# Mutations in a minibinder against RNA polymerase subunit omega

Target sequence: MYEELKDDALIDKVGGRFKLSTLIQKRLVALMKGAPPLVDLDTKDRIQIVLREIMEDKIYLDLGGNVRTVADRSDQPPPSLSSL

Starting binder sequence: SLADHRRYRQLYRQAKKVNKQHDKALAKYLKAFKDSSPLADRRRARVDKIVLKANRLNRKLAVVGGRIRAAAAQ

The predicted pose of the binder on its target:
């Protein structure tokens, strides 16, 4: 069992135990389907990759429960009032 | 009320059990995923089911907890 899953700091970062679980599940599926890893780890363990991606703030769940990445060009966190 | 406090403890115990069920099911899914097991999709579905149960319990806890806090603020 990965110790990061018991870490309150990681749970708090994502917004809850069950949100963390959902983020991990969805990101693992995406990596299996060929999504590029967003961190440089010398490992084939996709679970370690996803945990590192969360720790480095590379992925998150949006309000709709969809996995988003900071690498998405059109999906940068919306600035308030960017369309003034 | 004493009934609200008793209900809150009951729901809290249930939520703790669901947390344990979730962690166990998640570990089984992660192992199935790492092993490329054909059971991985079924393990994931089990985790999702437990998350739905947890969400229902947490909503009930919020309602009862709110009543307790409101009564204490009198």
């Amino acid at each position: 069992m990965y110790e990061e899953l018991k870490d309150d700091a990681l749970i708090d970062k994502v917004g809850g135990r069950f949100k963390l679980s959902t983020l991990i599940q969805k990101r693992l599926v995406a990596l299996m389907k060929g999504a590029p890893p967003l961190v440089d780890l010398d490992t084939k363990d996709r679970i370690q990759i996803v945990l590192r991606e969360i720790m480095e703030d590379k992925i998150y769940l949006d309000l709709g429960g969809n996995v988003r990445t900071v690498a998405d060009r059109s999906d940068q966190p919306p600035p308030s009032l960017s369309s003034l | 009320s004493l009934a609200d406090h008793r209900r809150y403890r009951q729901l809290y115990r249930q939520a703790k059990k669901v947390n344990k069920q979730h962690d166990k099911a998640l570990a089984k899914y992660l192992k199935a995923f790492k092993d490329s097991s054909p059971l991985a999709d079924r393990r994931r579905a089990r985790v999702d089911k437990i998350v739905l149960k947890a969400n229902r319990l947490n909503r009930k806890l919020a309602v009862v907890g709110g009543r307790i806090r409101a009564a204490a603020a009198q």

The target is the omega subunit of DNA-directed RNA polymerase from Planctomycetota. Its mostly helical site runs from Arg17 and Phe18, past Ser21 and Gln25, to Leu28, Met32, Asp45, Arg46 and Ile47. The 74-residue binder meets it with two helices. All structures and outcomes here are computed predictions, with nothing measured in a lab.

Every mutation is in the binder. Each variant is built on and compared with the reference, the best design so far, beginning with the starting binder.

## The second helix and the Leu28 patch

Q: Binder Arg44 rests against target Gln25, and binder Val51 against target Phe18. Would the binder bind better or worse after Arg44 to Glu and Val51 to Glu, both on its second helix?

A: Worse, by prediction. Glu44 only grazes Gln25, while Glu51 stays on Phe18 and hydrogen-bonds to target Thr22. Binder Leu26 also meets target Ser21. Lost packing, or a carboxylate beside an aromatic ring, may outweigh these gains.

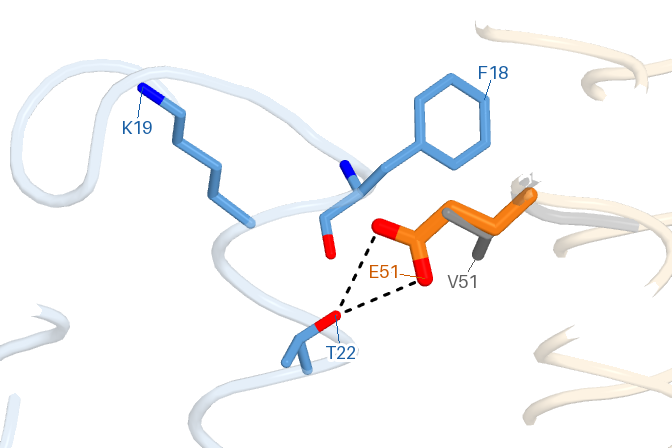
Val51 to Glu near target Phe18, Lys19 and Thr22, with the old side chain gray, the new one orange and target residues blue. The close-ups each come from a single predicted structure, whose polar contacts are dashed; some don't hold up in repeat predictions, and the text doesn't count them.

Q: On the first helix, binder Phe33 lies against target Leu28, Met32 and Arg46; on the second, Ala54 touches target Phe18. Do Phe33 to Ala and Ala54 to Ser reduce the binder's hold?

A: Yes, the predicted hold is greatly reduced. Ala33 scarcely reaches Leu28, Ser54 has no lasting contact, and binder Val47 leaves target Gln25. Stripping a ring from a hydrophobic patch is a plausible cause, though the serine may contribute.

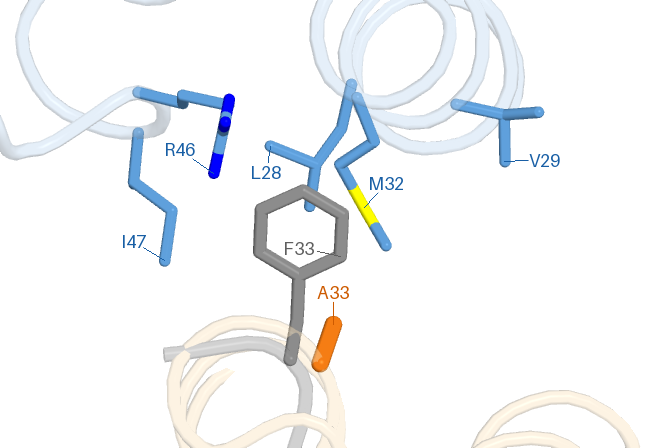
Phe33 to Ala among target Leu28, Val29, Met32, Arg46 and Ile47.

Q: Is the interaction likely to be reinforced by Val51 to Trp alone, which enlarges a side chain resting on target Phe18?

A: No, it is predicted to be undermined. Trp51 still meets Phe18 but finds no new partner, and binder Val47 loses target Gln25. The bulky indole may keep the second helix from settling closely.

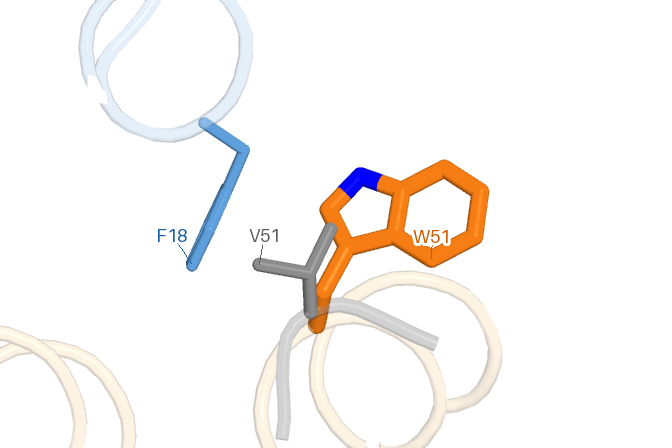
Val51 to Trp beside target Phe18.

Q: How does Phe33 to Trp look for binding, at the position covering target Leu28, Met32 and Arg46?

A: Poor; modelled binding deteriorates. Trp33 keeps those partners and adds target Ile47. At target Gln25, binder Arg44 gains a hydrogen bond while binder Val47 loses contact. The larger ring may shift the neighbouring helix, so extra contacts need not mean a better fit.

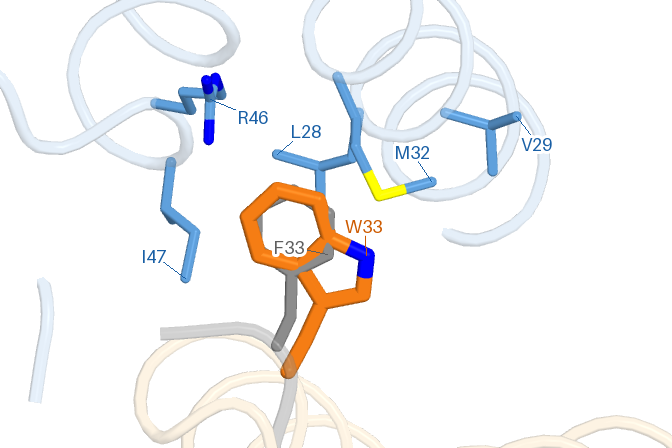
Phe33 to Trp among target Leu28, Val29, Met32, Arg46 and Ile47.

## The two ends of the site

Q: Binder Lys34 forms a salt bridge with target Asp45, and binder Asp48 brushes target Gln25. Would binding be better or worse after Lys34 to His and Asp48 to Gln?

A: Better, as computed, and this variant becomes the reference. His34 gives up the bridge and lightly touches target Tyr2, Asp45 and Ile47, while Gln48 still only brushes Gln25. These contacts do not explain the gain, and neither mutation can be credited alone.

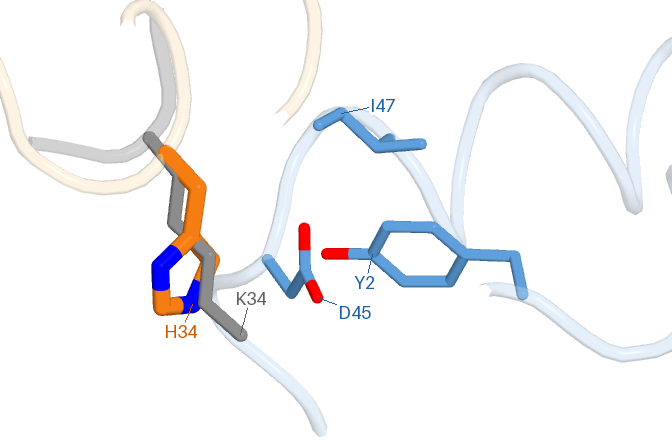
Lys34 to His near target Tyr2, Asp45 and Ile47.

Q: Binder His22 nestles against target Arg17, Phe18 and Ser21, hydrogen-bonding to the serine, and binder Arg44 lies on target Gln25. Do His22 to Trp and Arg44 to Tyr loosen the hold?

A: Yes, a weaker hold is expected. Trp22 touches target Ile11, Arg17 and Ser21 but loses Phe18 and the hydrogen bond, while Tyr44 stays on Gln25. Histidine's compact, polar ring may suit this spot better, although the tyrosine could share the blame.

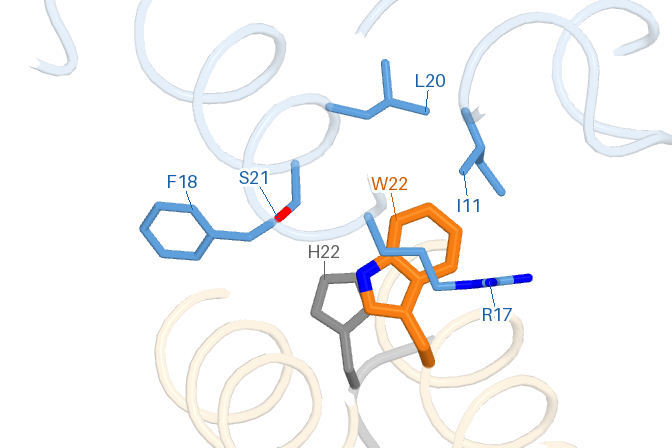
His22 to Trp among target Ile11, Arg17, Phe18, Leu20 and Ser21.

## Around target Phe18 and Gln25

Q: Binder Leu52 has no consistent target contact, and binder Asn58 just reaches target Phe18. Are Leu52 to Ala and Asn58 to Tyr likely to reinforce the interaction?

A: Yes, it is predicted to be reinforced, and both mutations enter the reference. Tyr58 lies against Phe18, while Ala52 remains off the target. Ring-to-ring packing could help, as could alanine's preference for helices; this pair does not separate them.

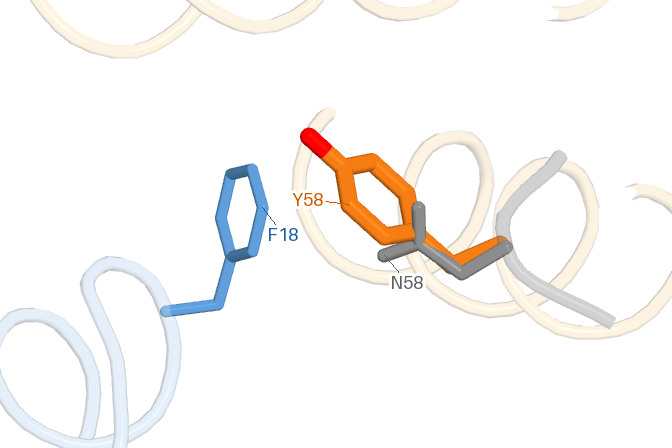
Asn58 to Tyr beside target Phe18.

Q: Binder Val51 and Tyr58 both lean on target Phe18. How do Val51 to Thr and Tyr58 to Asn look for binding?

A: Unremarkable, with predicted binding about unchanged, so the reference stays. Thr51, similar in shape to valine, keeps the Phe18 contact, while Asn58 mostly lets go. This suggests that the tyrosine's packing is dispensable, unless the threonine compensates.

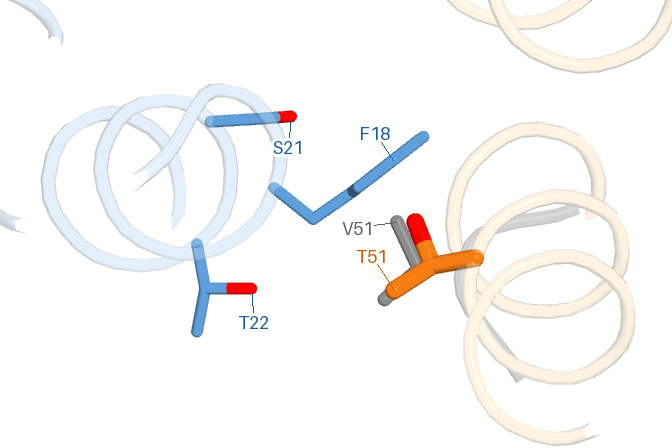
Val51 to Thr near target Phe18, Ser21 and Thr22.

Q: Binder Tyr29 sits on target Gln25, and binder Ala54 on target Phe18. Would the binder bind better or worse after Tyr29 to Phe and Ala54 to Trp?

A: Far worse, according to the prediction. Phe29 contacts target Gln25 and Leu28, and Trp54 meets Phe18, but binder Tyr58 loses that ring. Crowding at position 54 is a reasonable inference, though the missing hydroxyl at 29 may also matter.

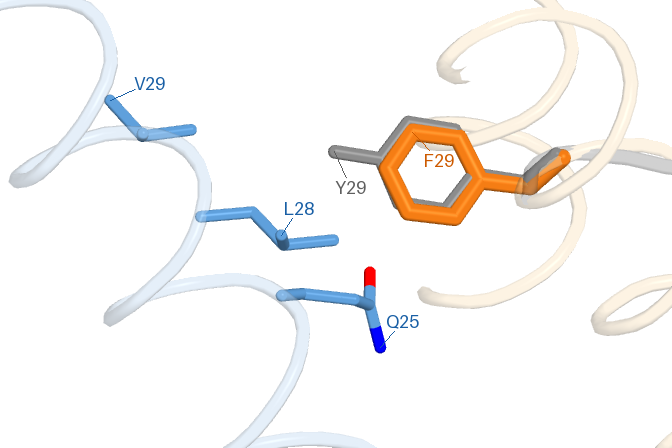
Tyr29 to Phe near target Gln25, Leu28 and Val29.

Q: At the same contacts with target Gln25 and Phe18, do Tyr29 to Val and Ala54 to Ile reduce the hold?

A: Yes, the modelled hold falls sharply. Both new residues keep their partners, but other contacts shift. Binder His22 no longer packs against target Ser21, binder Phe33 trades target Arg46 and Ile47 for Val29, and binder Leu26 meets target Ser21 and Gln25. Shrinking one side chain while enlarging another may tilt the binder.

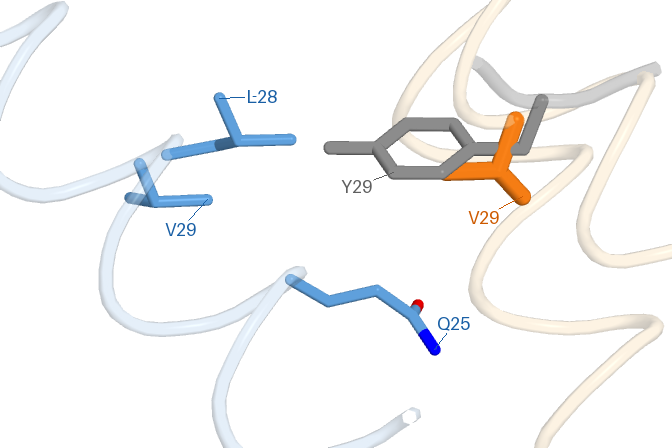
Tyr29 to Val near target Gln25, Leu28 and Val29.

## From target Arg17 and Phe18 to Ile47

Q: Binder Asn19 contacts target Arg17, and binder Leu30 contacts target Ile47. Is the interaction likely to be reinforced by Asn19 to Trp and Leu30 to Ile?

A: No, it is predicted to be severely undermined. The binder cannot be placed reliably, so its new contacts are unknown. A large ring beside Arg17 or a beta-branched residue within the first helix might each spoil the fit.

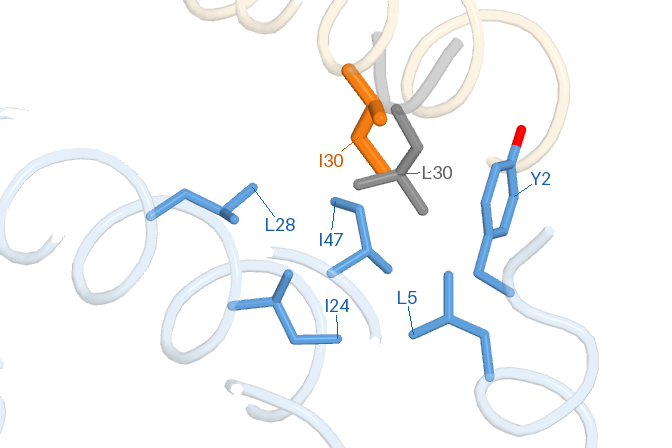
Leu30 to Ile with target Tyr2, Leu5, Ile24, Leu28 and Ile47.

Q: The methyl group of binder Ala54 meets target Phe18. How does Ala54 to Gly look for binding?

A: Promising: computed binding improves, and Gly54 joins the reference. It hardly touches Phe18. Glycine usually costs a helix some stability, but here the extra room may let the target's ring sit more comfortably among the surrounding binder residues.

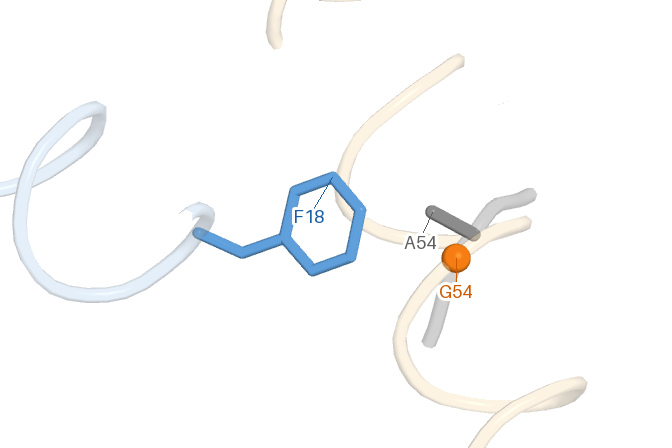
Ala54 to Gly beside target Phe18.

Q: Binder His22 touches target Arg17 and Phe18 and hydrogen-bonds to Ser21, while binder Val51 also flanks Phe18. Would binding be better or worse after His22 to Gln and Val51 to Trp?

A: Much worse, by prediction, with no trustworthy bound arrangement to inspect. Trp51 is already unfavorable alone in an earlier reference, and removing the histidine ring may compound the trouble around Phe18.

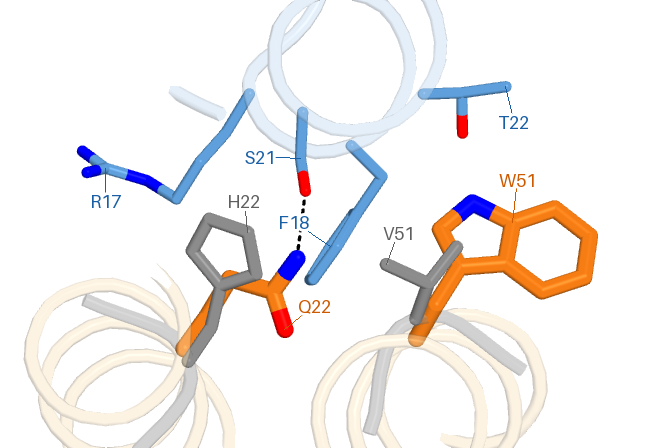
His22 to Gln and Val51 to Trp with target Arg17, Phe18, Ser21 and Thr22.

Q: Binder His34 skims target Tyr2, Asp45 and Ile47, and binder Gly54 skims target Phe18. Do His34 to Leu and Gly54 to Met weaken the hold?

A: Yes, the expected hold is far weaker, and the binder's placement becomes uncertain. Methionine plausibly fills space that Phe18 needs, in line with the other enlargements at 54. A nonpolar leucine near Asp45 could also contribute.

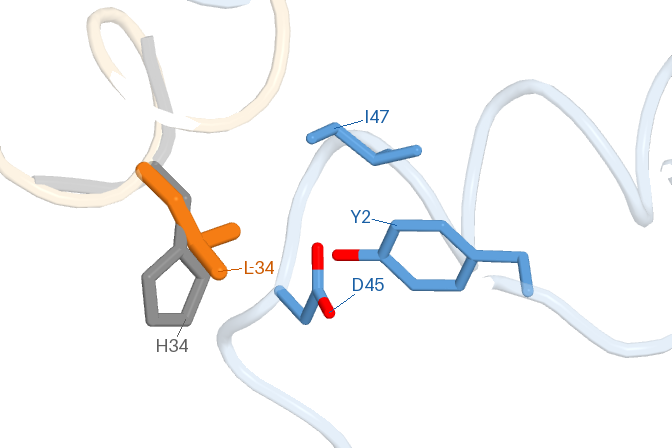
His34 to Leu with target Tyr2, Asp45 and Ile47.

## The first helix and its surroundings

Q: Binder Gln21 makes no regular contact with the target, while binder Tyr58 rests on target Phe18. Are Gln21 to Arg and Tyr58 to Asn likely to reinforce the interaction?

A: No, the prediction leaves it about as is, and the reference stands. Arg21 finds no partner, Asn58 only grazes Phe18, and binder His22 loses its packing against target Arg17. Again the ring at 58 appears optional.

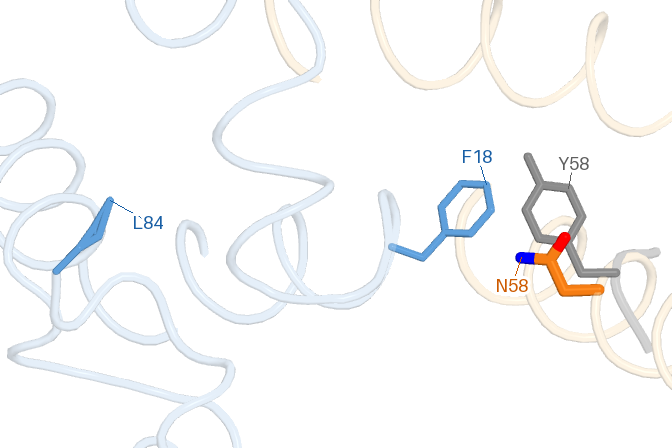
Tyr58 to Asn near target Phe18 and Leu84.

Q: In this reference, binder Phe33 covers target Leu28, Met32, Arg46 and Ile47. How does Phe33 to Tyr look for binding?

A: Unremarkable; modelled binding is similar, and Phe33 is kept. Tyr33 retains all those partners and hydrogen-bonds to the backbone of Leu28. That bond may only repay the cost of taking the hydroxyl out of water.

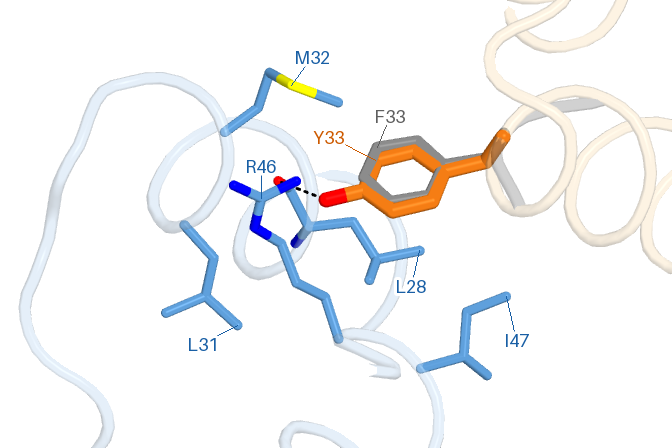
Phe33 to Tyr among target Leu28, Leu31, Met32, Arg46 and Ile47.

Q: Binder Asp23 forms a salt bridge with target Arg17, and binder Leu30 lies against target Ile47. Would the binder bind better or worse after Asp23 to Trp and Leu30 to His?

A: Far worse, as computed, and no dependable binding geometry emerges. The pair removes a charge partner for Arg17 and puts a polar ring at a hydrophobic contact, either of which could be responsible.

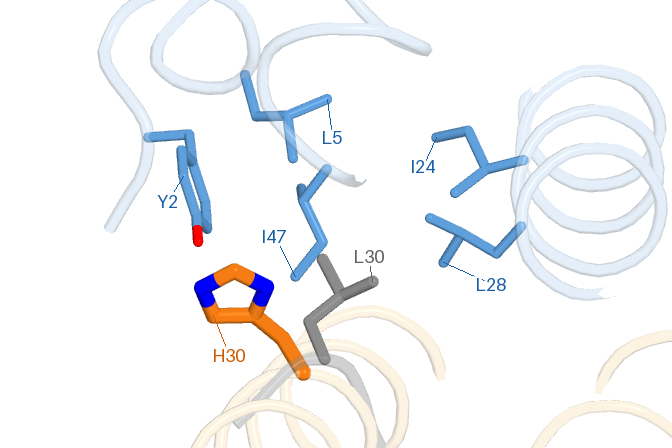
Leu30 to His, with the variant overlaid on the earlier design's pose, near target Tyr2, Leu5, Ile24, Leu28 and Ile47.

Q: Binder Gln48 lightly touches target Gln25, and binder Tyr58 sits against target Phe18. Do Gln48 to Asn and Tyr58 to Asn reduce the hold?

A: No, the predicted hold is essentially unaffected, and neither mutation is carried forward. Asn48 hydrogen-bonds to Gln25, and binder Asn55 meets Phe18 as Asn58 largely withdraws. Binder His22 and Val47 lose their packing against target Arg17 and Gln25, respectively. The gains and losses may cancel.

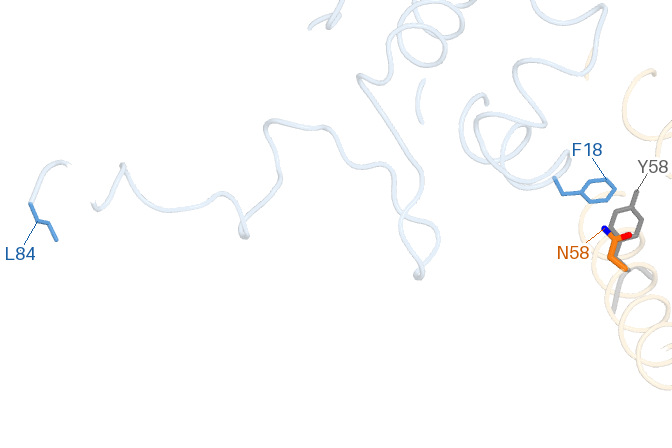
Tyr58 to Asn beside target Phe18 and Leu84.

Q: Is the interaction likely to be reinforced by Gln21 to Lys, at a binder position with no settled target partner?

A: No, it is expected to stay much the same, and the reference is retained. Lys21 also has no lasting contact, so its charge is probably too far from the target to matter.

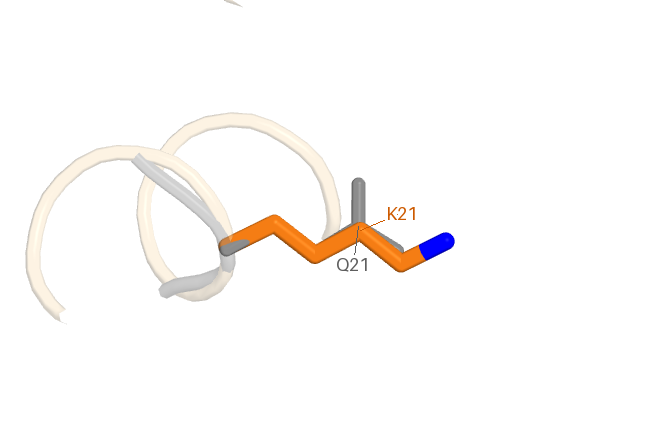
Gln21 to Lys, with no target residue near enough to be drawn.

## The whole interface

The best design carries Lys34 to His, Asp48 to Gln, Leu52 to Ala, Ala54 to Gly and Asn58 to Tyr. Its predicted binding is far better than the starting binder's, and its interface is modelled with confidence.

Best binder sequence: SLADHRRYRQLYRQAKKVNKQHDKALAKYLKAFHDSSPLADRRRARVQKIVAKGNRLYRKLAVVGGRIRAAAAQ

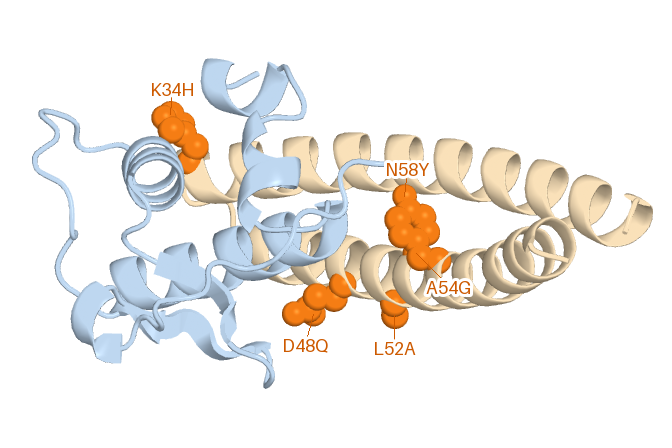
The final complex, with the target pale blue, the binder pale orange and side chains that differ from the start as orange spheres.

On the binder's first helix, the predictions favor a single aromatic ring at 33, Phe or Tyr, over target Leu28, Met32, Arg46 and Ile47; tryptophan fares worse. They also favor keeping His22 at target Ser21, polar Asn19 and acidic Asp23 at target Arg17, Tyr29 at target Gln25, and hydrophobic Leu30 at target Ile47. The evidence for those five positions comes from paired mutations, so their individual weights are uncertain.

On the second helix, the predictions favor leaving room for target Phe18, with glycine at 54 and a compact Val or Thr at 51, while binder Arg44 and Val47 lie against target Gln25. Binder His34 with Gln48, and Ala52 with Tyr58, are favored as pairs, although the tyrosine seems replaceable. Binder position 21 tolerates a positive charge without apparent benefit.

The changes to avoid, by these predictions, are added bulk at 51 or 54, a side chain much larger or smaller than phenylalanine at 33, and glutamates at 44 and 51 together. A new contact or hydrogen bond is not enough by itself: the favored side chains are those that appear to fit without disturbing their neighbours.